The target was UPF0235 protein HQ492_10785 from Chromatiales, possibly a single domain of it.

Target sequence: MSVRVHPRARHDEVVGVKDGHLHIRTTVPPTDGKANKAVTRMLADYLKIAPSRLTLLRGDSQRNKQFLIRV

Starting minibinder sequence: SEEEESAAALRRILERMRRAVERGRLAAAGEMELPSPRIPRRHRETHELVRRAIRSARDSPEAREILTFFISSVERQLAQ

Predicted structure:
Amino acid sequence: MSVRVHPRARHDEVVGVKDGHLHIRTTVPPTDGKANKAVTRMLADYLKIAPSRLTLLRGDSQRNKQFLIRV
Amino acid sequence: SEEEESAAALRRILERMRRAVERGRLAAAGEMELPSPRIPRRHRETHELVRRAIRSARDSPEAREILTFFISSVERQLAQ
């Protein structure tokens, strides 16, 4: 699942889908491990799935992130 | 194998969620009333996901798009 992170926002928000990416605003920089954890939690909460079902595959330090959805 | 059975089960859940999103879209357009179907107890978690997808798709065009994107992403992942 392709995600585009917009850092340094005033608040955390799941924005919507654009250009094949799910856009998410975060209050933290995208290059911090805290950002990866925050994005994972936001996705899990929004989708109502356990956070452990989401694994970051690519984009650990990038705004464009790729998540694996585990079954 | 267990992995193949788990993938098949997930594909069935995704198909039900995709249908649920479409029902929510039709209800928002006034083309369908949302039924309250009885679902067996053994499928309670799937039932809750389906109900949530219907409500989200009815109440928000953005949520409908996000749920569709999620479903498509999981489907692409399963197809490799």

All structures and binding effects described here were predicted by computation, not measured in a laboratory.

## Variant 1: position 62

Predicted binding after changing E to Q at position 62 was about the same as for the parent (the best design so far, here the starting sequence). E62, in binder helix 4, had no steady contact with the target. The neutral amide of Q62 formed a hydrogen bond to the backbone of target V15, but this brought no evident benefit, and the edit was not kept.

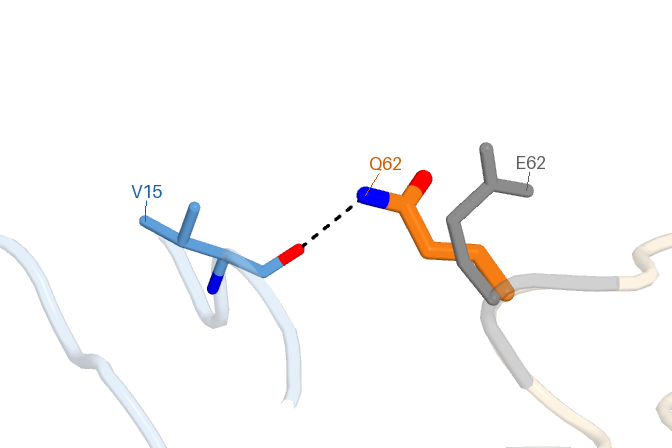
E to Q at position 62 beside target V15, with the old side chain in gray, the new one in orange and target residues in blue. In every panel, a dashed line is a polar contact in that particular model; the text goes by what most predictions agree on, which may be fewer bonds.

## Variant 2: position 73

With S to L at position 73, the binder was predicted to bind more loosely. The small S73 of helix 4 had rested against target M1. The leucine variant could not be placed reliably on the target, so its contacts were unknown, but the larger side chain may have lacked room. Serine was retained.

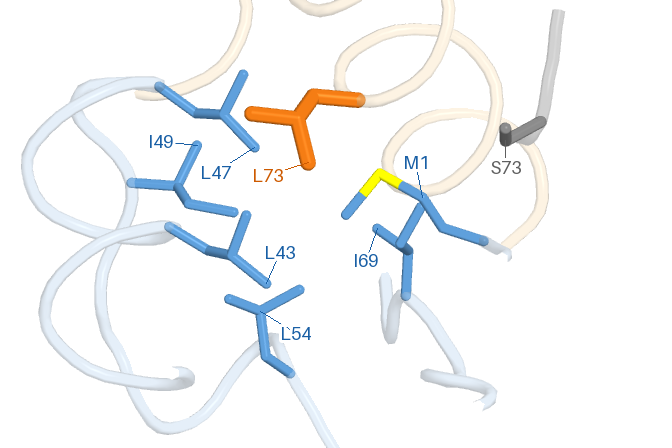
S to L at position 73, laid onto the parent's pose, with target M1, L43, L47, I49, L54 and I69.

## Variant 3: position 69

Once F to S at position 69 was introduced, the design became a much weaker binder in the prediction. F69, in helix 4, had lain against target M1, V17, G20, H21 and L22. No dependable binding arrangement emerged with serine, probably because so small and polar a residue could not replace the ring's broad nonpolar surface. The edit was discarded.

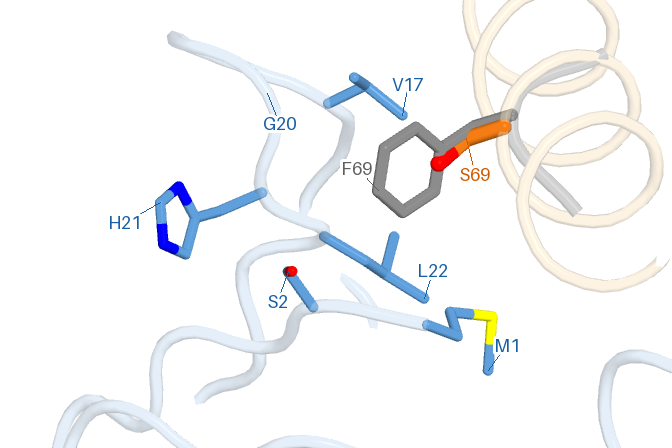
F to S at position 69, laid onto the parent's pose, with target M1, S2, V17, G20, H21 and L22.

## Variant 4: position 69

Computed binding after changing F to D at position 69 was greatly reduced. The variant again lacked a trustworthy pose. Aspartate removed the ring and would have put a negative charge near target M1, V17 and L22, where shedding water is likely to be costly. Since uncharged serine had also fared badly, loss of the ring may have been explanation enough. F69 stayed.

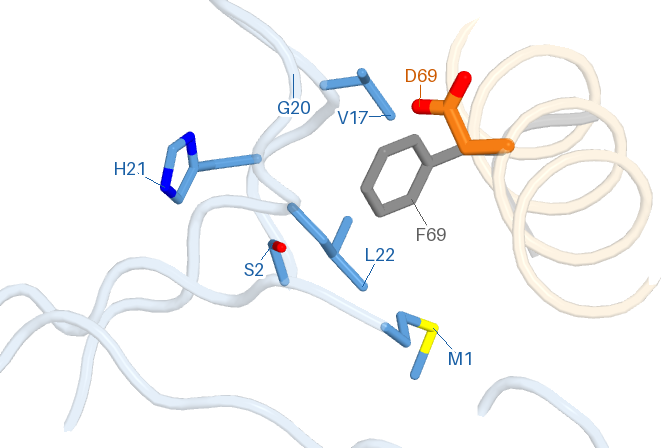
D in place of F at position 69, overlaid on the parent's pose, near target M1, V17, G20 and L22.

## Variant 5: position 73

The variant carrying S to F at position 73 was predicted to bind far more loosely. Its position on the target was uncertain, leaving no contacts to compare with that of serine against target M1. Together with the leucine result, this suggested a tight space that tolerated a rigid ring even less than a branched chain. The parent was retained.

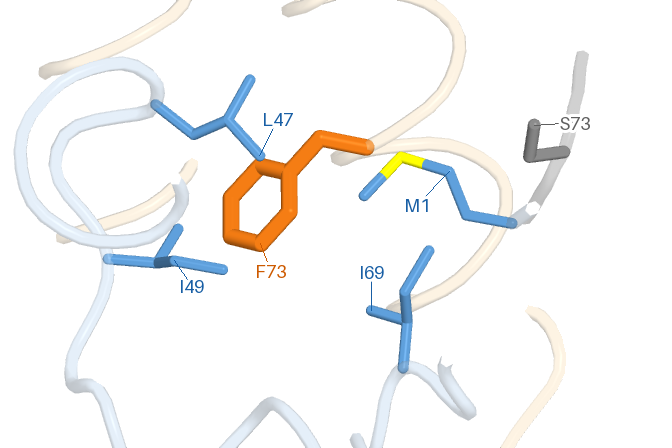
S to F at position 73, laid onto the parent's pose, with target M1, L47, I49 and I69.

## Variant 6: position 69

Introducing F to W at position 69 made the binder neither tighter nor weaker in the prediction. W69 preserved the packing against target M1, V17, G20 and L22, lost contact with H21 and formed a hydrogen bond to the G20 backbone. A different aromatic side chain could apparently cover this patch about equally well. The edit was not adopted.

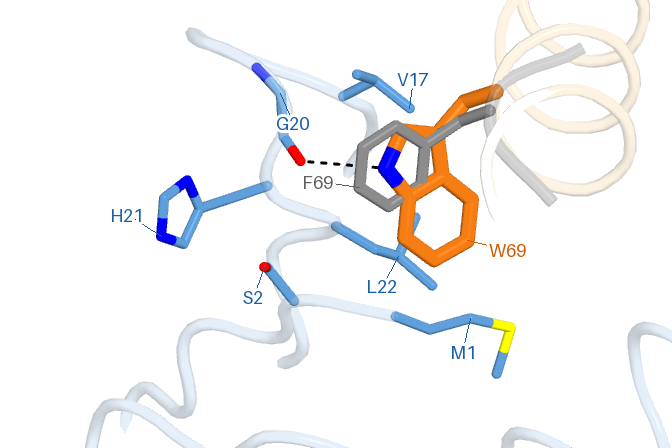
F to W at position 69, with target M1, S2, V17, G20, H21 and L22.

## Variant 7: position 63

Predicted binding after changing A to K at position 63 was greatly improved. A63, in helix 4, had only grazed target Y46. K63 packed against that residue and hydrogen-bonded to its backbone, a pairing suited to lysine's long hydrocarbon stem and terminal amino group.

Contacts also changed elsewhere. In binder helix 3, T46 gained target V71, and L49 gained target I49 and R53. Meanwhile, binder L10 lost target V71, and binder Q77 lost target L68. The gain may therefore have reflected both the local anchor and a better seating of helix 3. This variant became the parent.

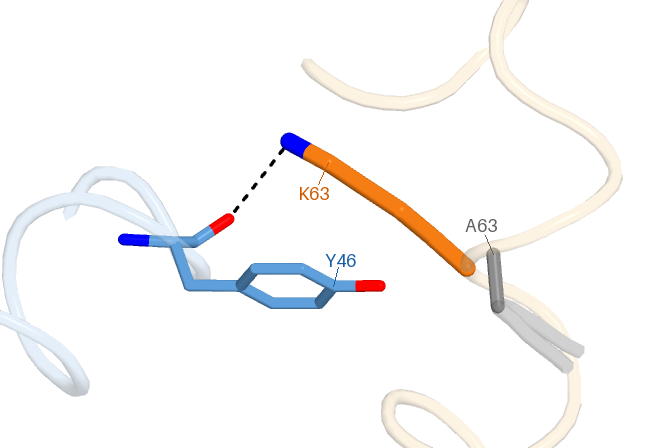
A to K at position 63, with target Y46.

## Variant 8: position 43

With H to R at position 43, the binder was expected to bind far more loosely. Neither side chain at this helix 3 position touched the target steadily, yet the pose shifted. Binder T46, L49 and S56 lost their contacts with target V71, R53 and K48, respectively, while binder L10 returned to V71. Disengagement of helix 3 could account for the decline, but the contacts did not reveal why arginine caused it. H43 was kept.

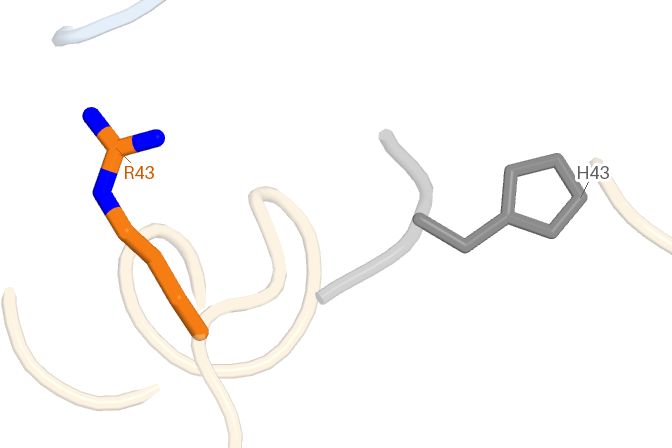
H to R at position 43, with the parent laid onto the new pose and no target residue near enough to draw.

## Variant 9: position 49

Once L to V at position 49 was introduced, predicted binding was neither tighter nor weaker. Binder L49, in helix 3, had packed against target I49 and R53. The shorter valine kept R53 and exchanged I49 for V71, so one nonpolar contact plausibly compensated for the other. The parent was unchanged.

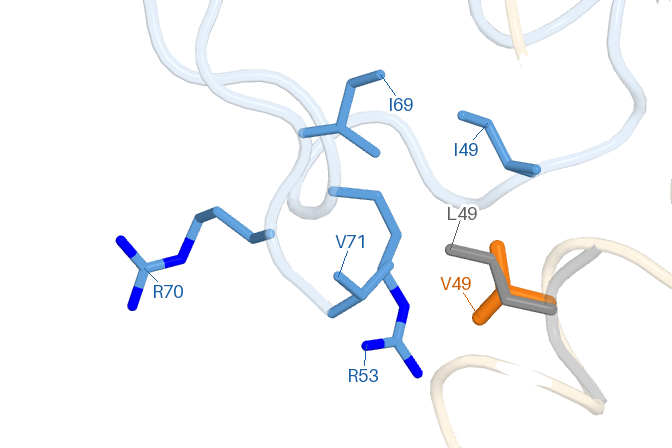
L to V at position 49, with target I49, R53, I69, R70 and V71.

## Variant 10: position 49

Modelled binding after changing L to A at position 49 was reduced. Alanine still touched target R53 but reached neither I49 nor V71. New contacts in helix 4, from binder Q77 to target L68 and from binder L78 to target V71, did not make up the difference. The position seemed to need more nonpolar bulk than a methyl group, and leucine was retained.

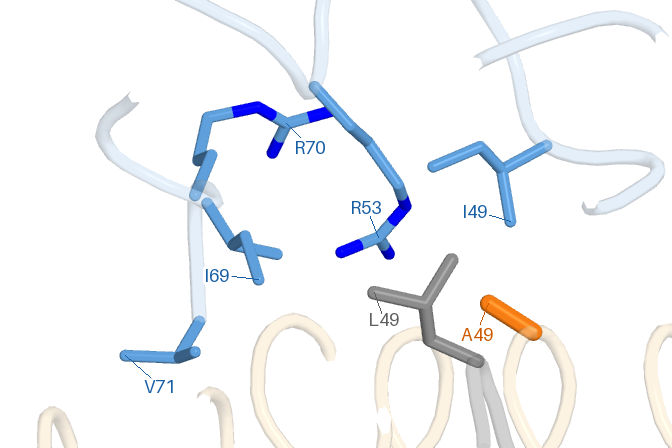
L to A at position 49, with target I49, R53, I69, R70 and V71.

## Variant 11: position 66

The variant carrying I to V at position 66 was predicted to bind more tightly. I66, in helix 4, had packed against target G16, L22 and Y46. Valine, one carbon smaller, kept L22 and Y46 but no longer touched G16. No new contact explained the gain, although relief of mild crowding was a possibility. This variant, with both K63 and V66, became the parent.

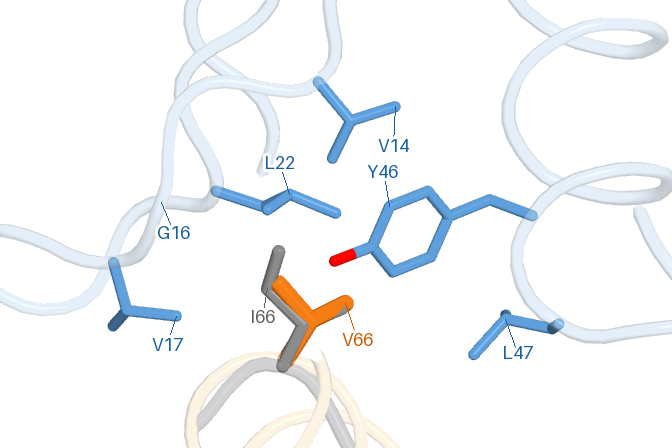
I to V at position 66, with target V14, G16, V17, L22, Y46 and L47.

## Variant 12: position 67

Introducing L to N at position 67 made the design a weaker binder in the prediction. Both residues only brushed target L47, so the contacts offered little explanation. Asparagine is more polar and a poorer helix former than leucine, and it may have unsettled helix 4 or its packing within the binder. The edit was discarded.

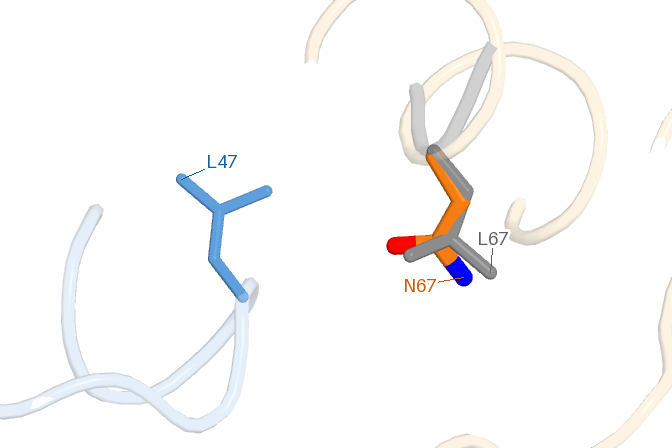
L to N at position 67, with target L47.

## Variant 13: position 77

Predicted binding after changing Q to K at position 77 was essentially unchanged. Q77, near the end of helix 4, had packed against target I69 and hydrogen-bonded to its backbone. Lysine gave up both interactions and lay against the adjacent target L68 instead. The even result suggested that this hydrogen bond was dispensable, but Q77 remained in the parent.

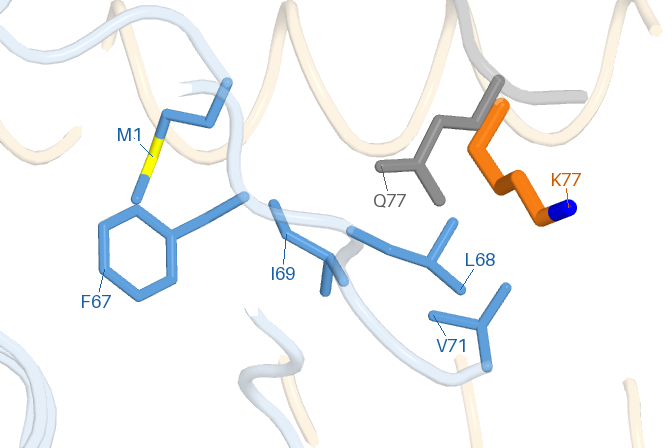
Q to K at position 77, with target M1, F67, L68, I69 and V71.

## Variant 14: position 66

With V to F at position 66, the binder was predicted to bind far more loosely. The ring kept valine's contacts with target L22 and Y46 and also reached L43 and L47. However, binder L49 lost target R53, and binder F70 lost target I49. The added bulk probably disturbed the neighboring packing, consistent with valine having outperformed isoleucine here. V66 was retained.

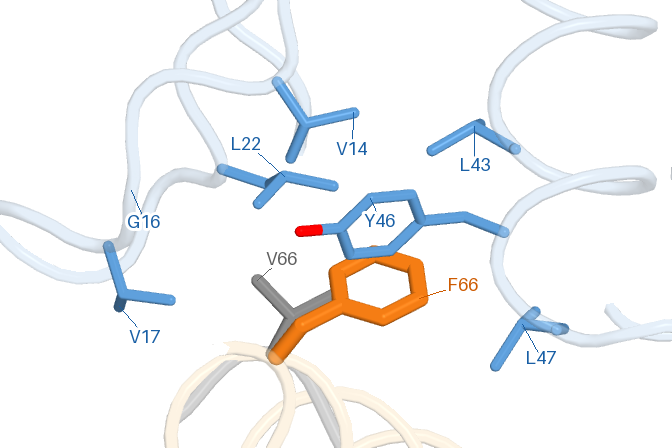
V to F at position 66, with target V14, G16, V17, L22, L43, Y46 and L47.

## Variant 15: position 69

Once F to Y at position 69 was introduced, the binder was expected to be neither tighter nor weaker. Tyrosine kept the packing against target M1, V17, G20 and L22. It lost the parent's packing against S2 and H21 but hydrogen-bonded to the backbones of S2 and G20. As with tryptophan, the ring appeared to matter more than the added polar group. F69 stayed.

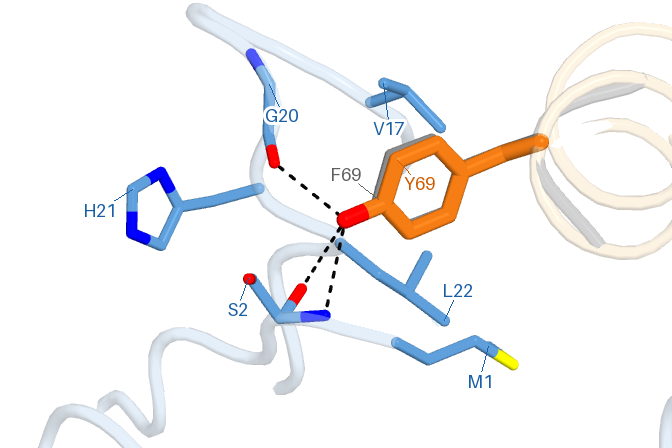
F to Y at position 69, with target M1, S2, V17, G20, H21 and L22.

## Variant 16: position 70

Computed binding after changing F to L at position 70 was reduced. F70, in helix 4, had spanned target L47, I49 and I69. Leucine kept L47 and I69 but fell short of I49, and a new contact between binder Q77 and target L68 did not compensate. The smaller side chain probably covered this hydrophobic patch less completely. The edit was not kept.

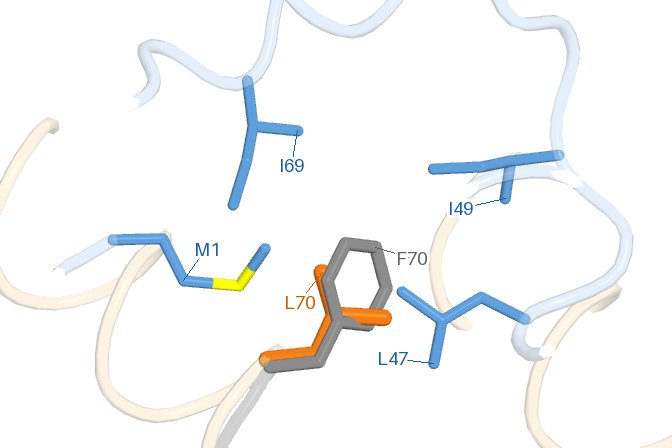
F to L at position 70, with target M1, L47, I49 and I69.

## Variant 17: position 56

The variant carrying S to K at position 56 was predicted to bind much like the parent. Both residues packed against target K48 from helix 3. In the variant, binder K63 also lay close to K48, bringing like charges together. Repulsion may have offset any benefit of the longer side chain, or both effects may have been small. S56 was retained.

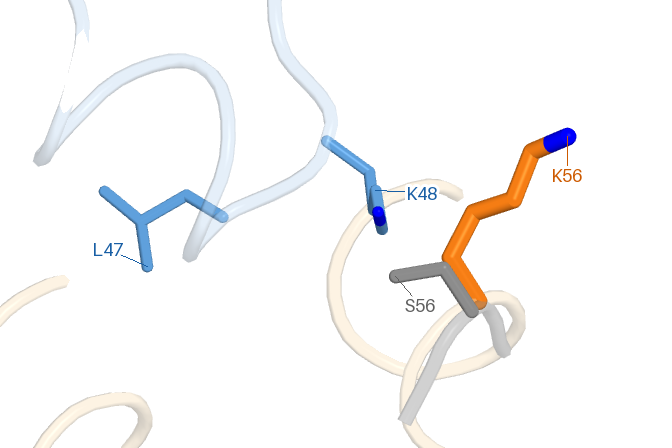
S to K at position 56, with target L47 and K48.

## Final design and target preferences

The best design carried A to K at position 63 and I to V at position 66. It was predicted to bind far better than the starting design, with a confidently modelled interface.

Final sequence: SEEEESAAALRRILERMRRAVERGRLAAAGEMELPSPRIPRRHRETHELVRRAIRSARDSPEKREVLTFFISSVERQLAQ

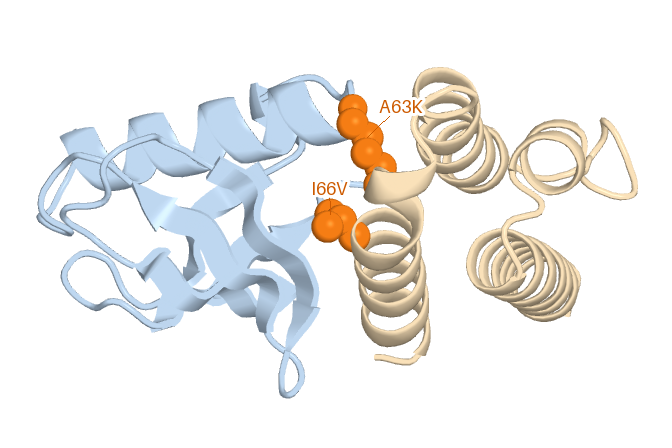
The final complex, with the target in pale blue, the binder in pale orange and side chains differing from the start as orange spheres.

The predictions favored an interface carried by binder helix 4, with side chains sized to their sites. Position 69 needed an aromatic ring (F, W or Y) over target M1, V17, G20 and L22, while position 70 preferred F to L against target L47, I49 and I69. Small residues suited the apparently tighter spaces, namely V66 against target L22 and Y46, and S73 against target M1. The largest predicted gain came from K63, which reached the side chain and backbone of target Y46. Helix 3 added support through a medium-sized hydrophobic residue, L or V, at position 49 beside target R53.

The predictions disfavored bulky side chains at binder positions 66 and 73, small polar or acidic residues at 69, and alanine at 49. They also disfavored R at 43 and N at 67, although these positions made little or no target contact. New backbone hydrogen bonds from positions 62 and 69, and lysine at 56 or 77, brought no predicted advantage.